# Editing a helical minibinder against a Bacteroidota HEAT repeat domain-containing protein

Target sequence, possibly a single domain of the protein: MSESKKNNRINNIIVALSSTEEKKIFTALKQLRKHGKKEAIIPLIDLLSSTQNEEIKDEIASLLFDLKDQSVVEELIKAIDNDKYNNEKATLISIFWQSSLDSSEHITTIVKQAIKGDYLVGIEVLSVIDNYDTTFQETEIEDLKFDLDEAIQTEETEKRDLLISIRSAMDALNLEF

Starting binder: FVRRFERLAEFARVLEEKVEDLLEEFAENGSEEALEKALEYIELISAVAGIFEKLVEKEEKKQ

The two are predicted to dock like this:
């Protein structure tokens, strides 16, 4: 199948995600499991944020947690960094400890979401960071530690204990000097 | 297994202590604010438990 025909196929599947008929949405989700590419990531997240159907939400989450192609990480990080998806951020961040995808190159974005987000975002961030086993640039980690220390100093709610836990996880990371 | 999430488990223990204190305050003086905050913490403890359940499932599949 030519690249032009493959692009038309994925585009037709993506358009079907906007259908008012739930059966057409489930058919498109099934097709994305077989033919999905990074172009479907943002449309899937848009549907996750807008749908009232719990079965559709569950199927989208299942698709996202089964992602294996590292090339989708940039699309996921763009969505996490986009305030349009504030209500989905905890779920989106949890992909990085529930799937095989590696978000360690984006630790700065991940940590900053915990600083500005709610408790649920922070819990997922802690889970992601505690599962990192790669090496990090010392200057990047020291900058993040500084940001966390400032956030801890000014946080008056119970979120402070969560931020302290994340700060402790930063101390356990492997560094490259 | 437990080493991976020691920090999350410690956070859950802190939340449990806070829930106990808030429920005592509610029992003593009927503070609806204390009850409301306790319910928020219970929700977070449930979220932590959900993460541990998923981790146990992942480790069992690796066997």
């Amino acid at each position: 199948m030519s690249e032009s025909k493959k692009n038309n196929r994925i585009n037709n599947i993506i358009v079907a995600l906007s259908s008012t008929e739930e059966k057409k949405i489930f058919t498109a989700l099934k097709q994305l499991r077989k033919h999905g590419k990074k172009e479907a990531i943002i449309p899937l997240i848009d549907l996750l944020s807008s749908t009232q159907n719990e079965e559709i939400k569950d199927e989208i989450a299942s698709l996202l947690f089964d992602l294996k192609d590292q090339s989708v990480v940039e699309e996921l990080i763009k969505a996490i960094d986009n305030d349009k998806y504030n209500n989905e951020k905890a779920t989106l961040i949890s992909i990085f400890w529930q799937s095989s995808l590696d978000s360690s190159e984006h630790i700065t974005t991940i940590v900053k979401q915990a600083i500005k987000g709610d408790y649920l975002v922070g819990i997922e961030v802690l889970s992601v960071i505690d599962n990192y086993d790669t090496t990090f640039q010392e200057t990047e980690i020291e900058d993040l530690k500084f940001d966390l220390d400032e956030a801890i100093q000014t946080e008056e709610t119970e979120k402070r204990d969560l931020l302290i836990s994340i700060r402790s996880a930063m101390d356990a990371l492997n560094l490259e000097f | 297994f437990v080493r991976r999430f020691e920090r999350l488990a410690e956070f859950a223990r802190v939340l449990e202590e806070k829930v106990e204190d808030l429920l005592e305050e509610f029992a003593e003086n009927g503070s609806e604010e204390a009850l409301e905050k306790a319910l928020e913490y219970i929700e977070l403890i449930s979220a932590v438990a959900g993460i541990f359940e998923k981790l146990v499932e992942k480790e069992e599949k690796k066997q």

The 63-residue binder laid two helices across a helical face of the target. There, Trp97, Tyr119, Leu120, Ile123, Leu126 and Leu162 offered nonpolar surface, alongside the acidic Glu124, Asp130, Glu158 and Asp161. Below, residues numbered up to 63 are the binder's, and all higher numbers are the target's.

All structures and shifts in binding were computed, and none was checked by experiment. Each candidate was compared with its parent, the best design at that point.

## K18Y

K18Y was predicted to leave binding essentially unchanged. Lys18, on helix 1, rested against the target's Glu158, and tyrosine did the same, suggesting that this contact did not need a positive charge. The parent was retained.

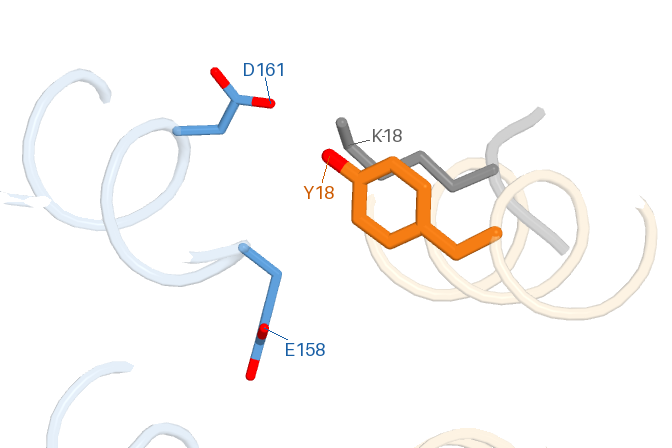
K18Y, with the old side chain in gray, the new one in orange, and the target's Glu158 and Asp161 in blue. The close-ups each come from a single predicted structure, whose polar contacts are dashed; some don't hold up in repeat predictions, and the text doesn't count them.

## I51T

With I51T, the modelled interface deteriorated. Ile51, on helix 2, had nestled against the target's Trp97, Ile123 and Glu124. Threonine is smaller and more polar, but this candidate could not be placed reliably, so the cause remained uncertain. The edit was dropped.

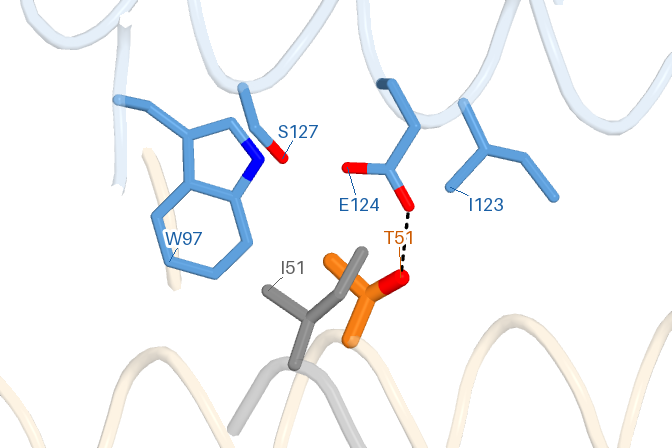
I51T beside the target's Trp97, Ile123, Glu124 and Ser127.

## R4G+L8F+V14F+L44V

R4G+L8F+V14F+L44V was expected to be a weaker binder and was set aside. In the parent, Leu44 leaned on the target's Tyr119, while Arg4, Leu8 and Val14 only grazed the surface. No dependable binding geometry emerged. Glycine may have loosened helix 1, or the phenylalanines crowded the interface, but no edit was isolated.

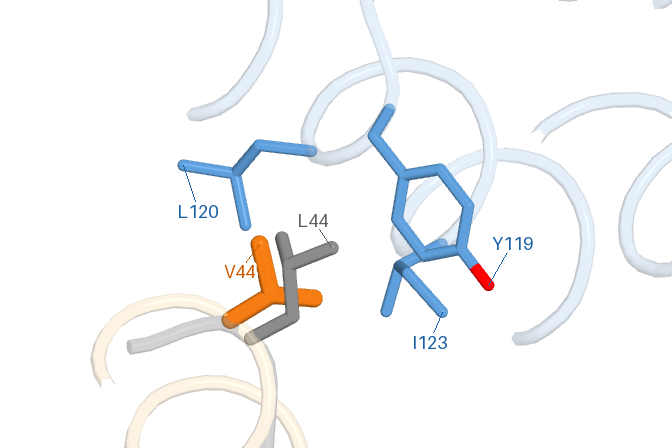
L44V near the target's Tyr119, Leu120 and Ile123.

## N29T

N29T was computed to be roughly neutral and was not adopted. Asn29, on helix 1, had no persistent contact with the target. The candidate's placement was uncertain, making this weak evidence that the position tolerates change.

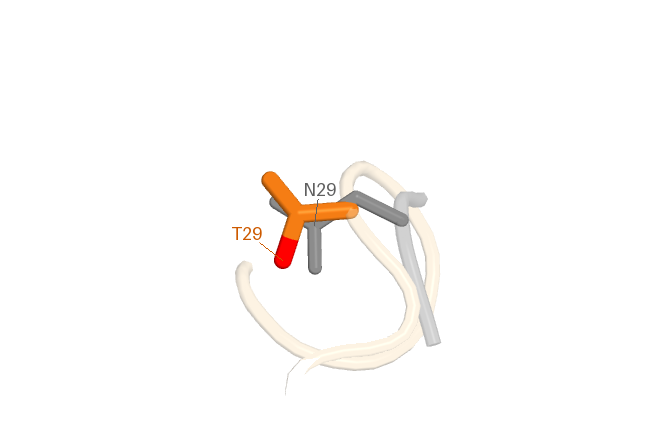
N29T overlaid on the parent's pose, with no target residue close enough to draw.

## I51K

Predicted binding held level with I51K, and the parent stayed. Lysine preserved isoleucine's contacts with the target's Trp97 and Ile123 and formed a salt bridge to Glu124. Its hydrocarbon stem plausibly stood in for isoleucine, while the cost of stripping water from the charges may have offset their attraction.

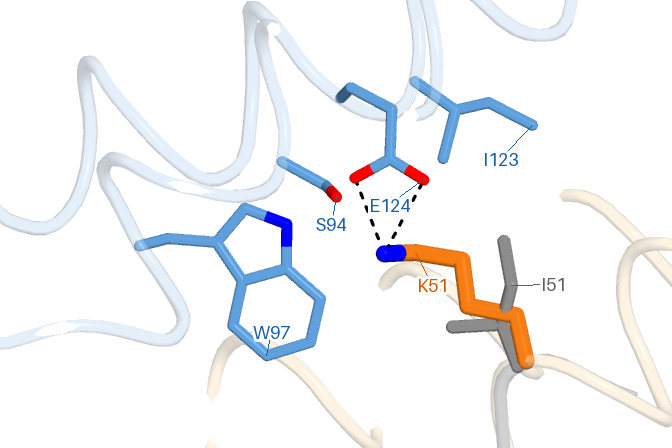
I51K among the target's Ser94, Trp97, Ile123 and Glu124, with the parent overlaid on the new pose.

## R7N+A9L+Y41L

R7N+A9L+Y41L was predicted to boost binding and became the parent. Arg7 had formed a salt bridge with the target's Asp130. The shorter Asn7 hydrogen-bonded to it through both side chain and backbone, and the binder's Phe5 and the backbone of Leu8 also reached Asp130. Leu41 stayed against Glu158 without tyrosine's hydrogen bond, and Leu9 made no lasting contact. A closer seating of helix 1 may explain the gain, though the edits were not tested separately.

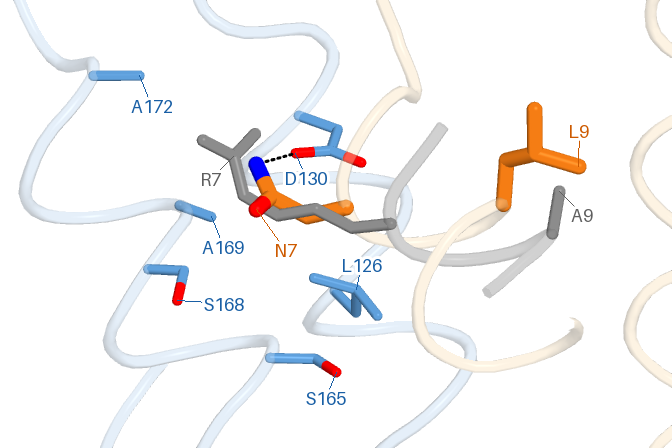
R7N and A9L, with the target's Leu126, Asp130, Ser168 and Ala169.

## K58D

The K58D candidate was predicted to bind more tightly and was carried forward. Lys58, late in helix 2, had touched the target's Gln98 and hydrogen-bonded to its backbone, whereas aspartate found no stable partner. The contacts do not explain the gain.

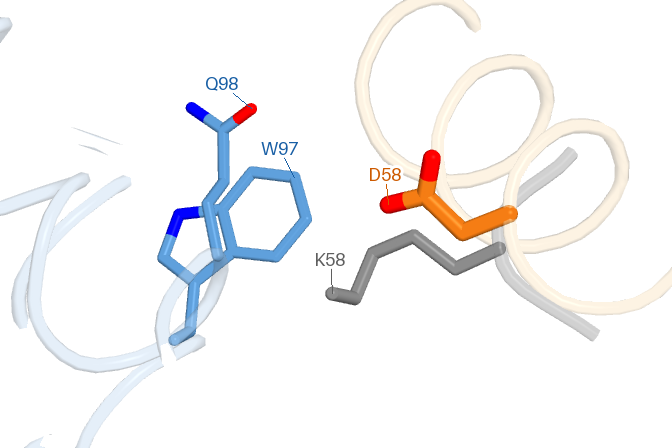
K58D near the target's Trp97 and Gln98.

## F5R+F11L+V14K+K37N

F5R+F11L+V14K+K37N was computed to be unfavorable and was discarded. Arg5 gained hydrogen bonds to the target's Ser127, Leu11 exchanged contacts with Ile123 and Ser165 for Leu126, and Lys14 merely brushed Asp161, where valine had rested. Asn37 lost lysine's salt bridge to Glu158. That lost charge pair is a plausible cause, although the other edits may have contributed.

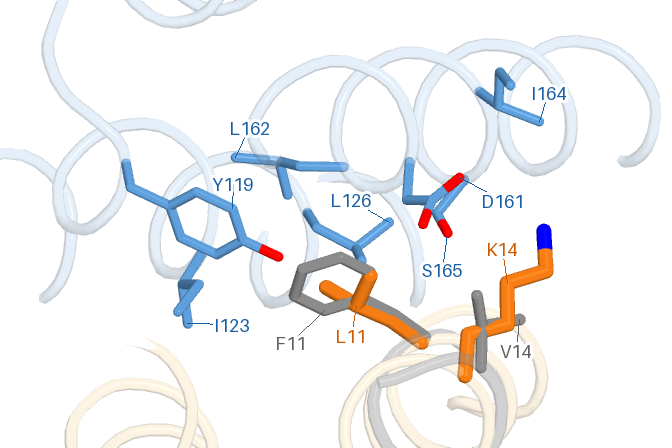
F11L and V14K, with target residues including Ile123, Leu126, Asp161 and Leu162.

## E6K+V14L+L41I+L55M

E6K+V14L+L41I+L55M made little predicted difference, so the parent remained. Leu14 and Ile41, both conservative replacements, kept their respective contacts with the target's Asp161 and Glu158. Lys6 had no steady partner, and Met55 lost leucine's contact with Trp97. The binder shifted, gaining a salt bridge from Arg3 to Asp130 but losing the Asn7 backbone bond, changes that may have cancelled out.

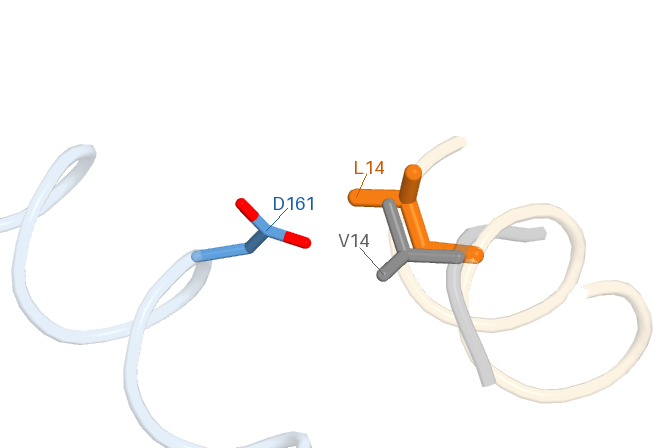
V14L beside the target's Asp161, with the parent overlaid on the new pose.

## R4E+F11Y+K37R+E40N

R4E+F11Y+K37R+E40N was predicted to diminish binding sharply and was rejected. Arg4 had hydrogen-bonded to the target's Asn131, Phe11 had lain against Ile123 and Leu162, and Lys37 had paired with Glu158, while Glu40 had no regular partner. Without a trustworthy model of the new complex, causes are conjectural: Glu4 may have been repelled by the acidic surface, or the Tyr11 hydroxyl poorly accommodated.

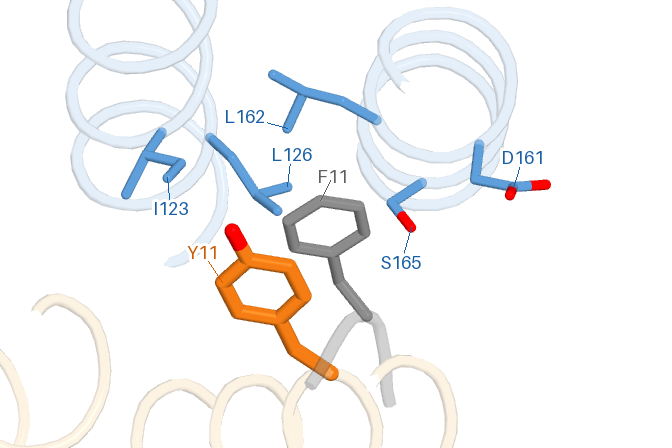
F11Y overlaid on the parent's pose, near the target's Ile123, Leu126, Asp161, Leu162 and Ser165.

## F5E+N7F+F11I+K54T

The modelled interface deteriorated severely with F5E+N7F+F11I+K54T, and the parent was kept. The candidate had no well-defined position on the target. Phenylalanine could not reproduce the Asn7 side chain's hydrogen bonds to Asp130 and Ser168, and Glu5 put an acid where Phe5 had touched Asp130. The other edits reshaped the side chains facing Leu162 and Trp97, so the loss cannot be assigned to one position.

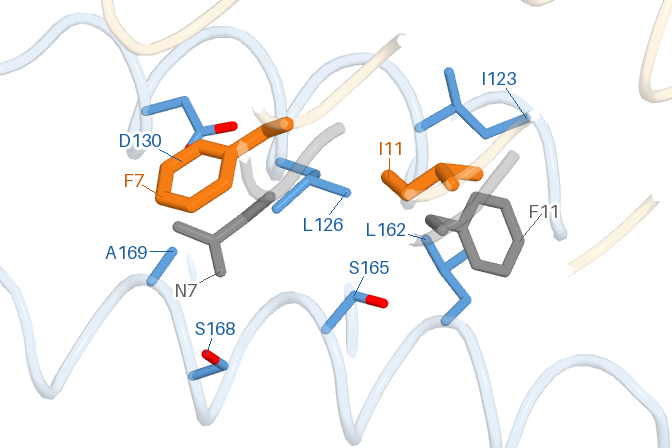
N7F and F11I overlaid on the parent's pose, with target residues including Ile123, Asp130, Leu162 and Ser168.

## V14K+A49L+L55M+D58K

With V14K+A49L+L55M+D58K, the modelled interface improved, giving a new parent. Lys14 kept valine's contact with the target's Asp161 and added a salt bridge. Met55 took over leucine's place on Trp97, the restored Lys58 engaged Trp97 and Gln98, and Leu49 made no sustained contact. The binder also moved, pairing Arg3 with Asp130 and bringing Leu8 onto Ile123, while losing the Asn7 backbone bond. Better charge matching may have helped, but the gain belongs to the set.

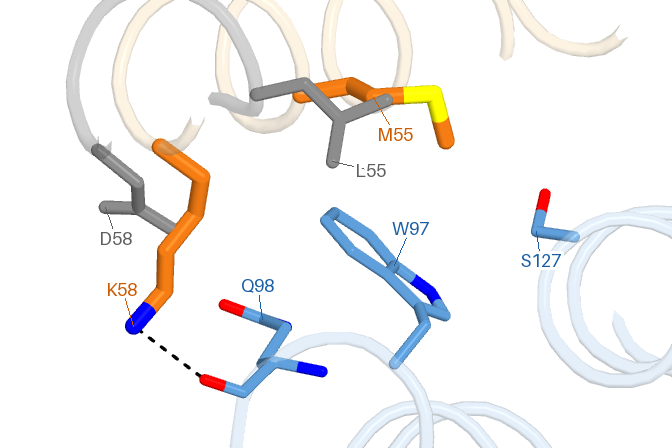
L55M and D58K beside the target's Trp97, Gln98 and Ser127.

## F11L

F11L was expected to give a stronger binder and was adopted. On helix 1, Phe11 had contacted the target's Ile123, Leu126 and Leu162. Leucine instead settled against Asp161, Leu162 and Ser165, and the binder's Ile51 gained contact with Trp97. The smaller nonpolar side chain may have let both helices seat more comfortably.

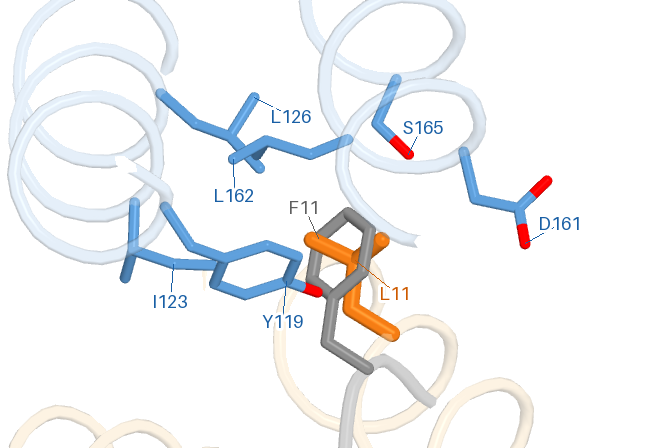
F11L among the target's Tyr119, Ile123, Leu126, Asp161, Leu162 and Ser165.

## K37F

The K37F candidate was predicted to bind far more weakly and was dropped. Lys37, on helix 2, had formed a salt bridge with the target's Glu158, and the uncharged phenylalanine made no stable contact in its place. Because this edit stood alone, it points to that charge pair as an important anchor.

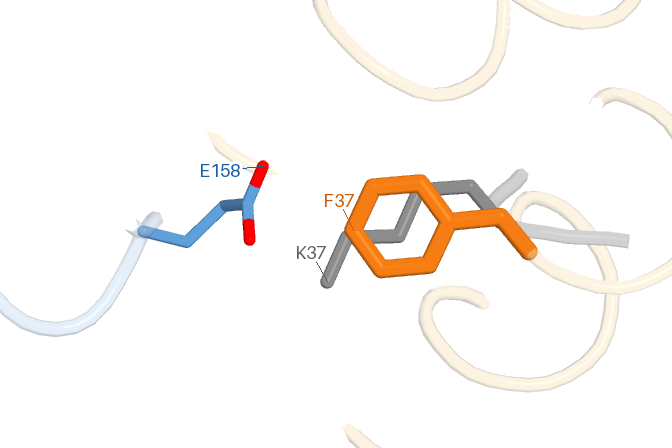
K37F beside the target's Glu158.

## I51T

On this parent, I51T was computed to be about neutral and was not retained. Threonine still touched the target's Trp97 and Ile123, and its hydroxyl hydrogen-bonded to Glu124, perhaps compensating for the lost nonpolar surface. The same edit had been computed to be unfavorable in the starting design, so its effect appeared to depend on its surroundings.

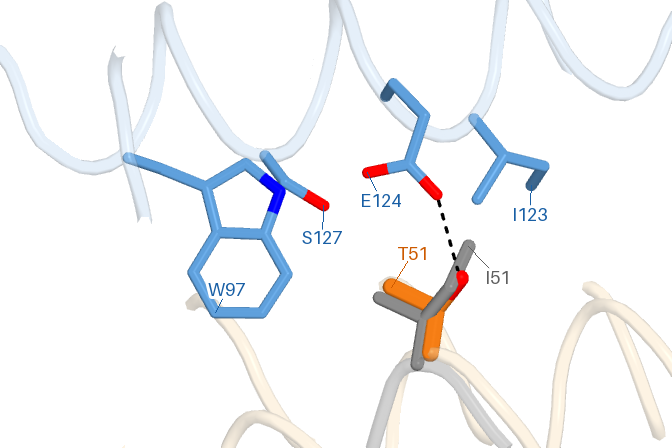
I51T with the target's Trp97, Ile123, Glu124 and Ser127.

## F1Y

F1Y left the modelled interface about as good as before, and the parent stood. Phe1, in the N-terminal loop, only skimmed the target's Asp130, and tyrosine had no consistent contact, so the added hydroxyl probably had little to act on.

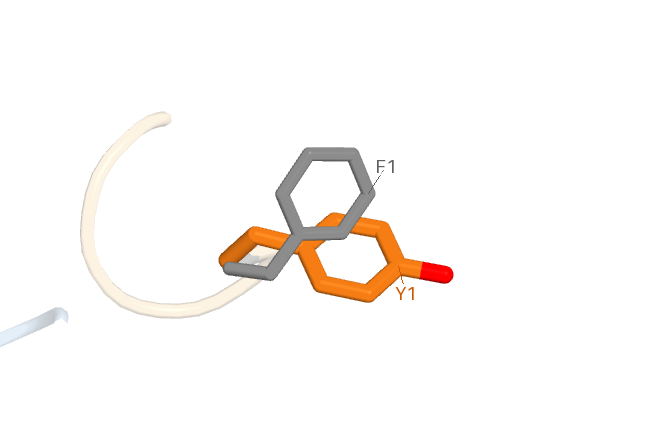
F1Y, with no target residue near enough to show.

## L11Q+K14F+E43G+M55I

No appreciable change in binding was predicted for L11Q+K14F+E43G+M55I, which was not carried forward. Gln11 stayed against the target's Leu162 and hydrogen-bonded to Tyr119, Ser165 and the backbone of Asp161 and Leu162. Phe14 and Ile55 kept contact with Asp161 and Trp97 respectively, and position 43 remained off the interface. Those hydrogen bonds may have paid for placing a polar group where leucine had been.

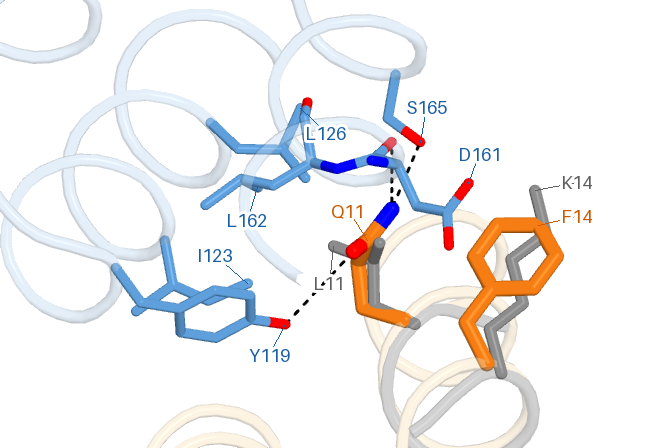
L11Q and K14F, with target residues including Tyr119, Asp161, Leu162 and Ser165.

## K18Y+L22S+A47G+I51T

K18Y+L22S+A47G+I51T was computed to be favorable and became the parent. Tyr18 remained on the target's Glu158 and replaced lysine's salt bridge to Asp161 with a hydrogen bond. Thr51 touched Ile123 and hydrogen-bonded to Glu124 but left Trp97, which the binder's Lys54 now met. Gly47 retained only a glancing contact with Leu120, and Ser22 had no steady partner. K18Y and I51T had brought no predicted gain alone, so the benefit may reflect the combination, the changed background or the other edits.

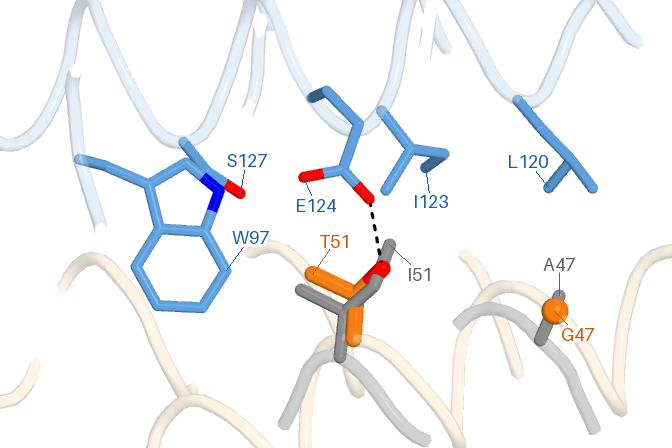
I51T and A47G near the target's Trp97, Leu120, Ile123, Glu124 and Ser127.

## L15F

L15F was predicted to diminish binding greatly and was rejected. Leu15, on helix 1, had fitted against the target's Tyr119 and Glu158. A larger, rigid ring may not fit that space, though no reliable arrangement of the complex was available to confirm it.

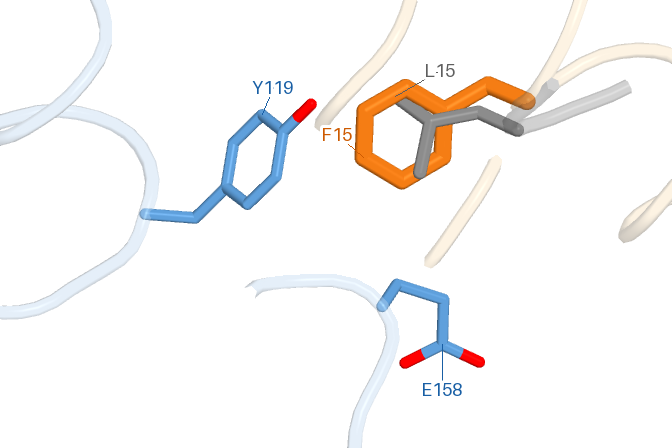
L15F overlaid on the parent's pose, beside the target's Tyr119 and Glu158.

## R7N+A9L+F11L+V14K+K18Y+L22S+Y41L+A47G+A49L+I51T+L55M

The best design overall carried these accumulated edits: FVRRFENLLELARKLEEYVEDSLEEFAENGSEEALEKALELIELISGVLGTFEKMVEKEEKKQ

It was predicted to bind far more tightly than the starting binder, with a confidently modelled interface.

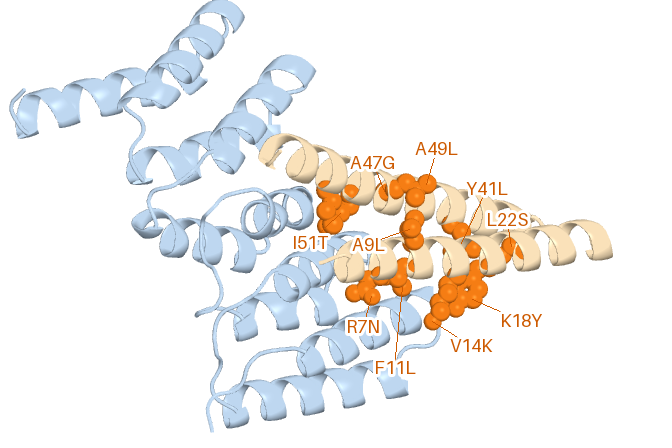
The final complex, with the target in pale blue, the binder in pale orange, and side chains that differ from the start as orange spheres.

## What the predictions favor

The predictions favor positive charges and hydrogen-bond donors facing the target's acids. The clearest case was the binder's Lys37 opposite Glu158, and every candidate that replaced it fared worse. In the final model, Arg3 and Asn7 also engaged Asp130, Arg4 bonded to Asn131, Lys14 and Tyr18 met Asp161, and Thr51 bonded to Glu124.

For packing, they favor moderately sized aliphatic side chains. Leucine outperformed phenylalanine in single edits at binder positions 11 and 15. Leu8 and Val48 covered the target's Ile123, Leu44 covered Tyr119 and Leu120, and Lys54, Met55 and Lys58 gathered around Trp97. Position 51 accepted isoleucine, lysine or threonine, depending on the parent.

The predictions argue most directly against removing the charge at position 37 or putting phenylalanine at position 15. More tentatively, since the evidence came from combined edits, they disfavor acids at positions 4 and 5, near the target's Asp130, and a bulky nonpolar replacement for Asn7.